Client: My target is a bacterial cupin domain-containing protein, with this sequence: MIPIISAHSAKGAFFKVLATTEKSQVAVMTLEPGEDSGEGDIHTGDQVIYILEGEARVVVKDEEGIARKGDVTVIPAQSPHRIYNNVGATLFFLSFYSSPEY

My starting nanobody is: EVQLVESGGGLVQAGGSLRLSCAASGFTLSNARATWYRQAPGKEREWVAAILTKGDTFYADSVKGRFTISRDNSKNTVYLQMNSLKPEDTAVYYCNVKRLDPGQVLGRYWGQGTQVTVSS

How does it sit?

Consultant: All structures and binding effects here are computed, not measured. Numbering runs sequentially along each chain, without an antibody scheme. The binder's CDR3 lies along a target strand, Gln104 and Leu106 making backbone hydrogen bonds to the target's Val17 and Phe15. In CDR1, Arg33 forms salt bridges with the target's Asp41 and Glu101. Framework residues and CDR2 cover the target loop from Glu39 to Thr44. This is our first reference, and any candidate that beats the reference replaces it.

Client: With T53V and G107L, how does the binder compare?

Consultant: It is predicted to bind better, so both mutations carry forward. In CDR2, Thr53 grazes the target's Glu101, while the nonpolar valine grazes its Tyr102. Position 107 in CDR3 has no steady target contact either way. Such faint contacts don't explain the gain.

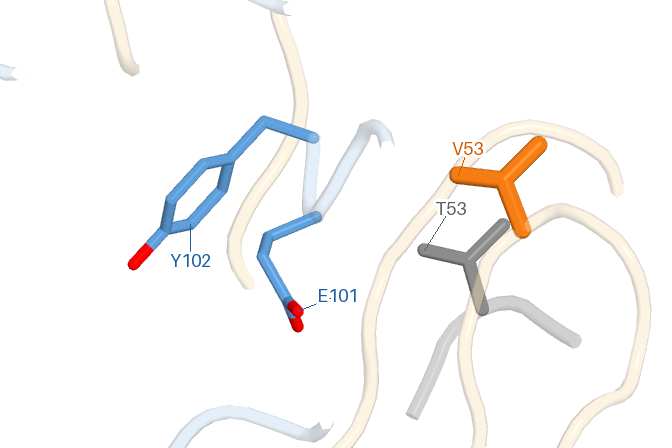
T53V near the target's Glu101 and Tyr102, with the old side chain gray, the new one orange and target residues blue. Dashes in these pictures mark polar contacts in a single prediction; some don't hold up in repeat predictions, and the text doesn't count them.

Client: Are N31G and A34V expected to increase affinity?

Consultant: Yes, an increase is expected, and this becomes the reference. Neither CDR1 position holds a contact with the target before or after. They might reshape the loop around the binder's Arg33, but that is conjecture.

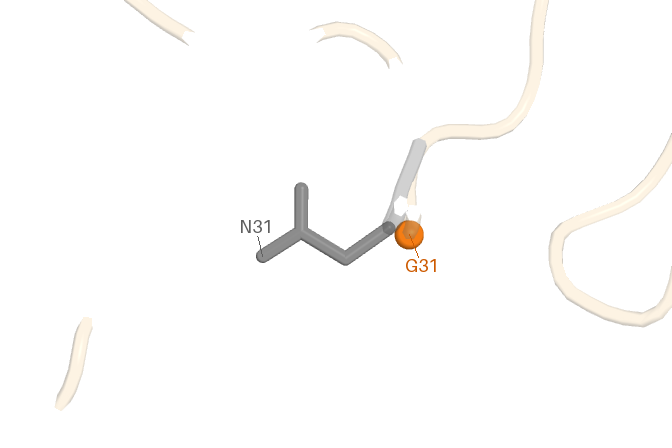
N31G, with no target residue close enough to draw.

Client: Is F58S with L106D an upgrade?

Consultant: No, it's a large predicted downgrade, with no reliable binding pose. In the reference, Phe58 in CDR2 rests on the target's Ile42, His43 and Thr44, and Leu106 on its Phe14, Phe15 and Tyr102. Serine gives up a broad ring and aspartate brings charge to an aromatic patch, so either could be responsible.

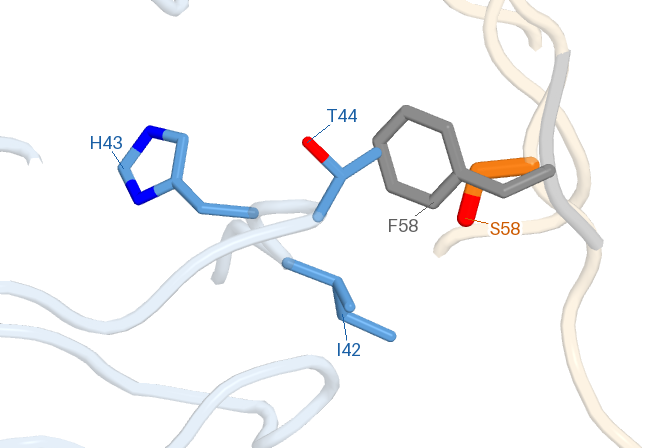
F58S laid onto the earlier design's pose, beside the target's Ile42, His43 and Thr44.

Client: Suppose someone swaps in F58L and L100P. Would that be an upgrade?

Consultant: No, a steep downgrade is predicted, and the complex cannot be modelled with confidence. Leucine lacks the flat ring that covers the target's Ile42 to Thr44. Proline replaces a CDR3 side chain lying against the target's Val17 and Tyr102, and may distort that loop. Their effects can't be separated.

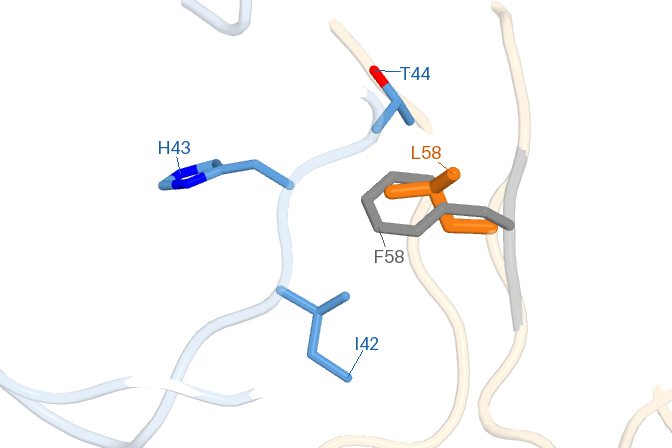
F58L laid onto the earlier design's pose, beside the target's Ile42, His43 and Thr44.

Client: How does a candidate with V53T, G103S and R108K compare?

Consultant: It is predicted to bind worse, so the reference stays. Thr53 skims the target's Glu101 and Tyr102, Ser103 brushes its Lys16 as glycine does, and Lys108 still meets its Phe14. The binder's Phe58 trades the target's His43 for Gln78, and Asp56 picks up the target's Thr44. Lysine may suit an aromatic ring less than arginine's flat guanidinium does, but no mutation is isolated.

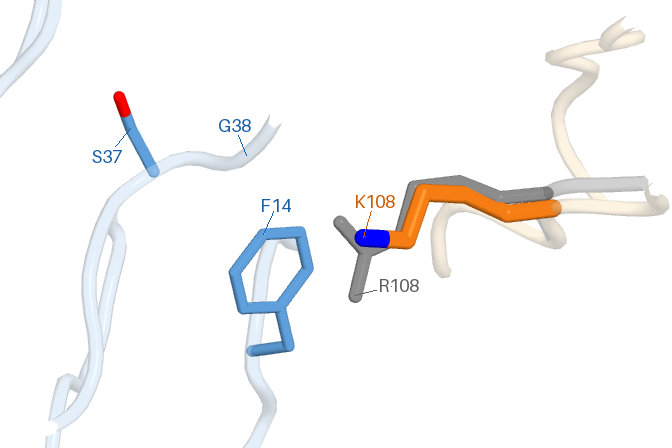
R108K near the target's Phe14, Ser37 and Gly38.

Client: Is F58H alone expected to increase affinity?

Consultant: Yes, an increase is expected, and His58 joins the reference. Histidine gives up phenylalanine's contact with the target's His43, keeps Ile42 and Thr44, and adds a hydrogen bond to the Ile42 backbone. That loop seems to favor a ring with a polar edge.

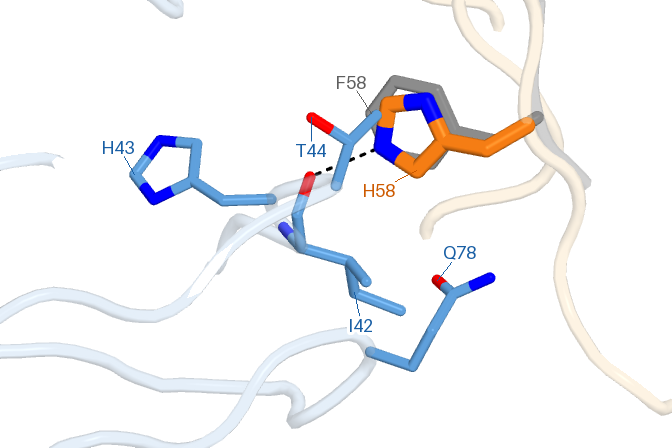
F58H among the target's Ile42, His43, Thr44 and Gln78.

Client: Is Y59R an upgrade?

Consultant: No, it's predicted to be a sideways move, and is not kept. Tyr59 in CDR2 only grazes the target's Gln78, and arginine makes no lasting contact, so there is apparently little to lose.

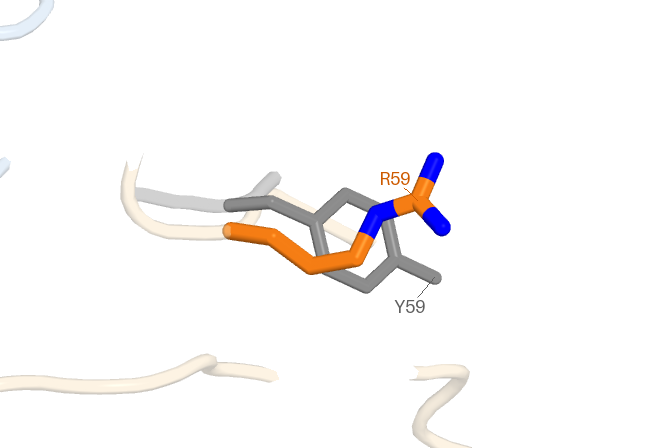
Y59R, with no target residue close enough to draw.

Client: Suppose L106P and R108K go in. Would that help?

Consultant: No, the prediction is a large downgrade, without a dependable pose. The reference's Leu106 hydrogen-bonds to the backbone of the target's Phe15 and nestles against Phe15 and Tyr102. Proline has no backbone NH and fits strands poorly, so it plausibly breaks that pairing. Replacing Arg108 beside the target's Phe14 may contribute.

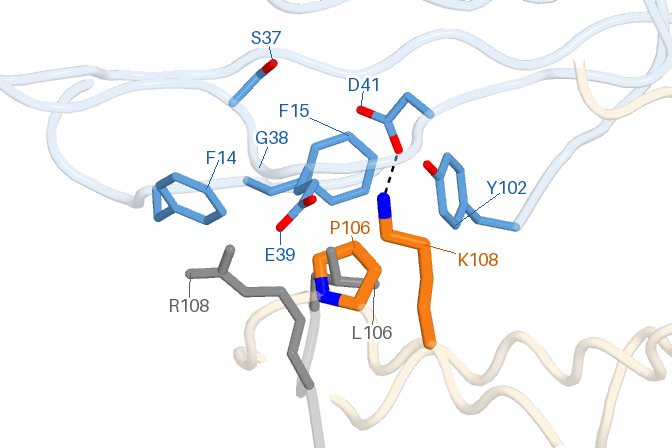
L106P and R108K, with target residues including Phe14, Phe15 and Tyr102.

Client: Following H58F and R108K, how does binding compare?

Consultant: It is predicted to be far worse. Phe58 touches the target's Ile42, Thr44 and Gln78 but cannot make histidine's hydrogen bond. Lys108 hardly reaches the target's Phe14, and the binder's Trp47 loses the target's Asp41. Loosening two separate sites may explain the size of the drop.

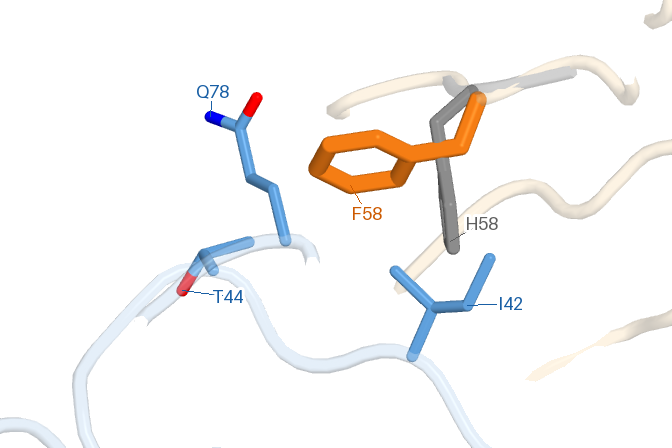
H58F, with the old binder laid onto the new pose, near the target's Ile42, Thr44 and Gln78.

Client: Are K98R and G103D expected to increase affinity?

Consultant: No, a large decrease is expected. In CDR3, Arg98 keeps lysine's salt bridge to the target's Asp41 and its contact with Tyr102, while Asp103 still just brushes the target's Lys16. The binder's Leu100 gains the target's Tyr102, but His58 loses its hold on the target's Ile42, and Trp47 loses the target's Asp41. The bulkier arginine may unsettle that loop, though the aspartate could also matter.

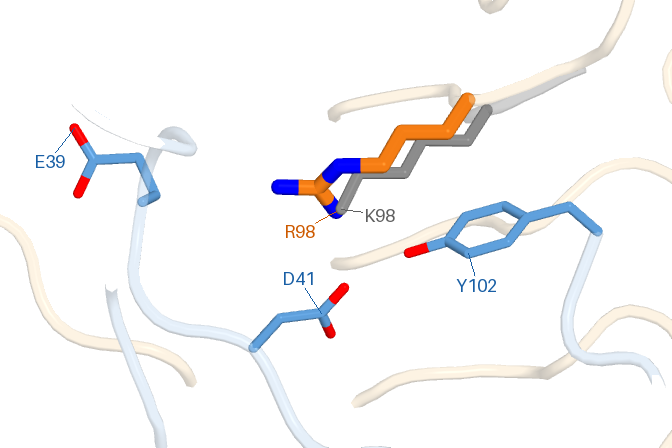
K98R near the target's Glu39, Asp41 and Tyr102.

Client: Is H58F with V105I an upgrade?

Consultant: No, it's a predicted downgrade. Ile105 in CDR3 leans on the target's Lys16 just as valine does. Phe58 covers the target's Ile42 to Thr44 without the hydrogen bond, which is the likelier cause, given the earlier single mutation there.

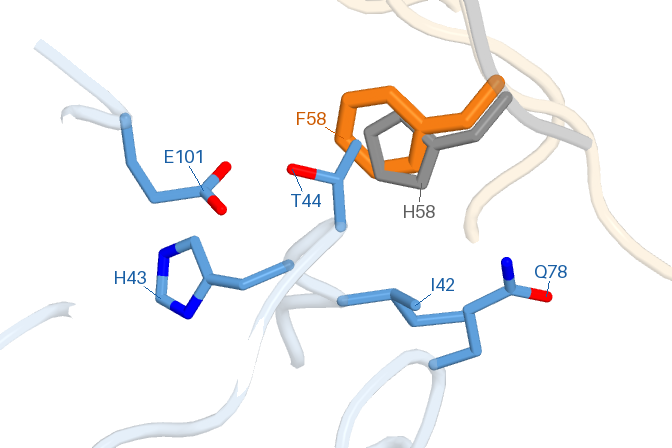
H58F, with target residues including Ile42, His43 and Thr44.

Client: Suppose we swap in L52M. Would that be an upgrade?

Consultant: No, a large downgrade is predicted. Leu52 in CDR2 lightly touches the target's Thr44, Pro100 and Glu101, while methionine settles against Thr44. The binder's Arg33 gains hydrogen bonds to the target's His43 and Tyr102, but Trp47 and His58 lose theirs to the target's Asp41 and Ile42. Leucine's shape perhaps lets its neighbors sit properly, and the new contacts evidently don't compensate.

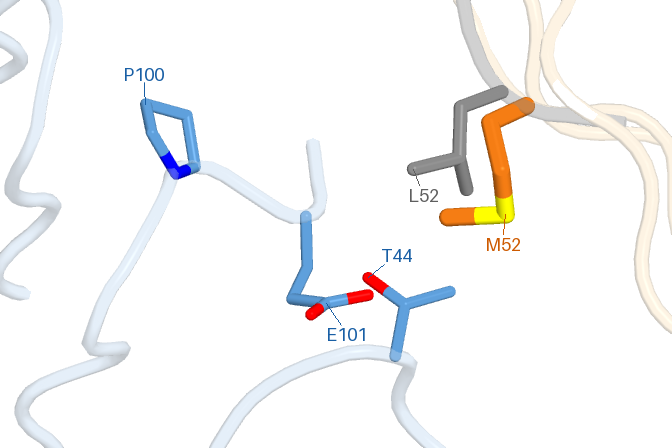
L52M near the target's Thr44, Pro100 and Glu101.

Client: With Y59W, G103E and L106I, how does the binder compare?

Consultant: It is predicted to bind better, and all three enter the reference. Where tyrosine only grazes the target's Gln78, Trp59 hydrogen-bonds to it through its own backbone. Ile106, a good strand former, keeps leucine's backbone bond and aromatic contacts and also reaches the target's Phe14. Glu103 only skims the target's Lys16, with no salt bridge. The credit belongs to the set.

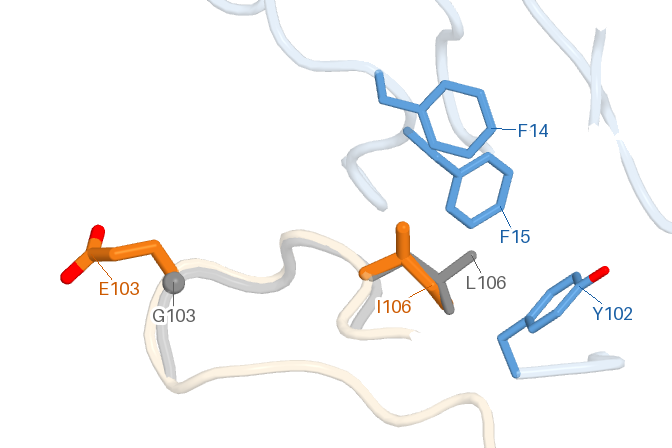
L106I and G103E, with the target's Phe14, Phe15 and Tyr102.

Client: Are L52V, L100W and E103D expected to increase affinity?

Consultant: No, a large decrease is expected, and no trustworthy pose emerges. In the reference, Leu52 meets the target's Thr44 and Leu100 its Val17. Valine may fall short and tryptophan may crowd the strand. Aspartate shortens a side chain that hardly reaches the target's Lys16. The cause remains open.

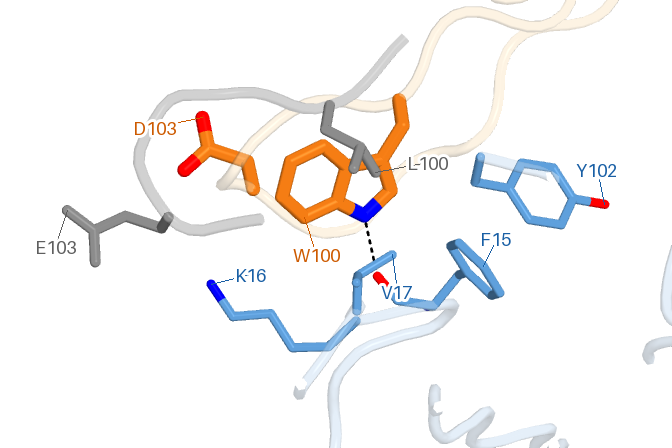
L100W and E103D, with the target's Phe15, Lys16, Val17 and Tyr102.

Client: Is H58F with E103G an upgrade?

Consultant: No, it's a predicted downgrade. Phe58 exchanges the target's Gln78 for His43 and forfeits the hydrogen bond to Ile42, while the binder's Leu52 slips off the target's Thr44. Position 103 stays marginal to the target's Lys16, so losing histidine probably matters more.

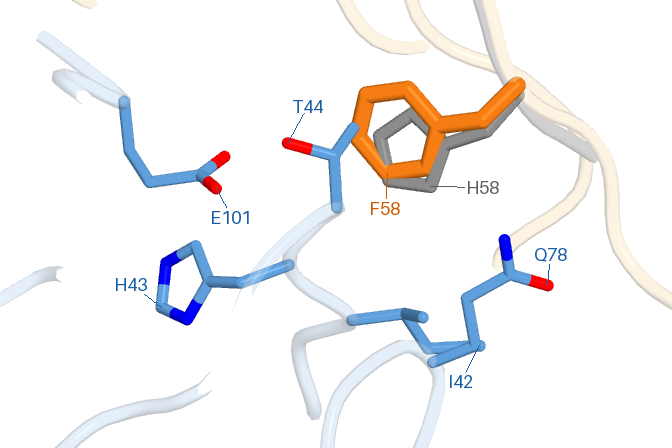
H58F, with target residues including Ile42, His43, Thr44 and Gln78.

Client: Suppose L52N, L100F and R108V go in. Would that be an upgrade?

Consultant: No, a large downgrade is predicted. Asn52 meets the target's Glu101 instead of Thr44. Phe100 retains the target's Val17, but the short Val108 loses its Phe14. The binder's Val53 and Lys54 gain the target's Tyr102 and Pro100, while Gln104 and Ile106 stop nestling against the target's Val17 and Phe14. That suggests CDR3 loosens along the strand, though no single mutation can be blamed.

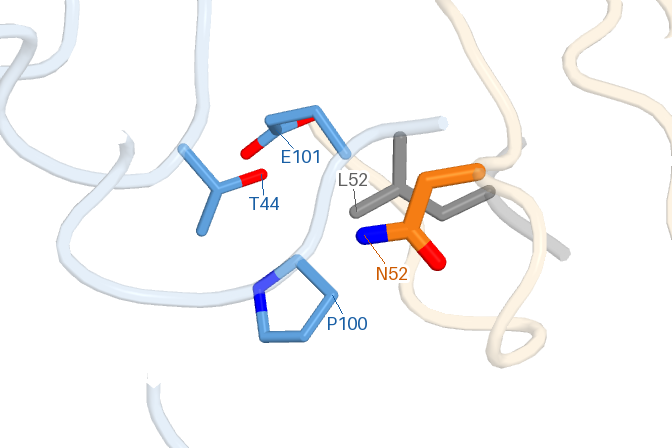
L52N near the target's Thr44, Pro100 and Glu101.

Client: Which design comes out best overall?

Consultant: The one carrying N31G, A34V, T53V, F58H, Y59W, G103E, L106I and G107L. It is predicted to bind far better than the start, with a confidently modelled interface.

Its sequence is: EVQLVESGGGLVQAGGSLRLSCAASGFTLSGARVTWYRQAPGKEREWVAAILVKGDTHWADSVKGRFTISRDNSKNTVYLQMNSLKPEDTAVYYCNVKRLDPEQVILRYWGQGTQVTVSS

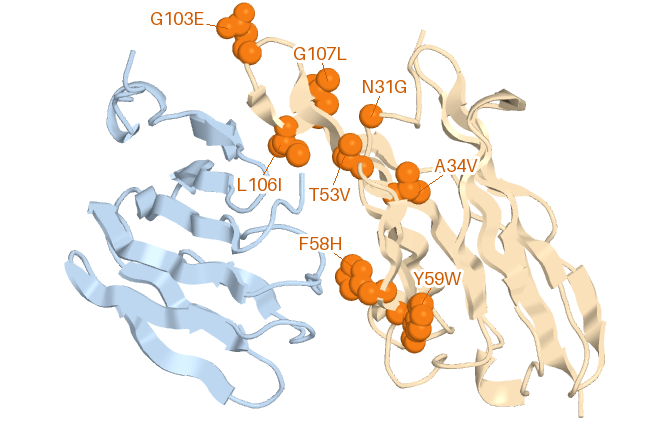
The whole final complex, target pale blue and binder pale orange, with side chains that differ from the start as orange spheres.

Client: What does this target want from a binder?

Consultant: Along the target's Phe14 to Val17, the predictions favor a CDR3 paired backbone to backbone through positions 104 and 106. They favor branched nonpolar side chains at 100 and 106, and arginine at 108 against the target's Phe14.

At the target's acidic Asp41 and Glu101, they favor positive charge, supplied by the binder's Arg33 and Lys98. The framework's Tyr37, Arg45, Trp47 and Trp110 cover the target's Glu39 to Ile42. The clearest preferences are in CDR2: histidine at 58, a ring that can also hydrogen-bond to the target's Ile42 backbone, and leucine at 52 beside its Thr44.

The predictions argue against methionine at 52. Less certainly, since these come only in combinations, they argue against proline at 100 or 106, aspartate at 106, large aromatics at 100, arginine at 98, and giving up Arg108 or the ring at 58.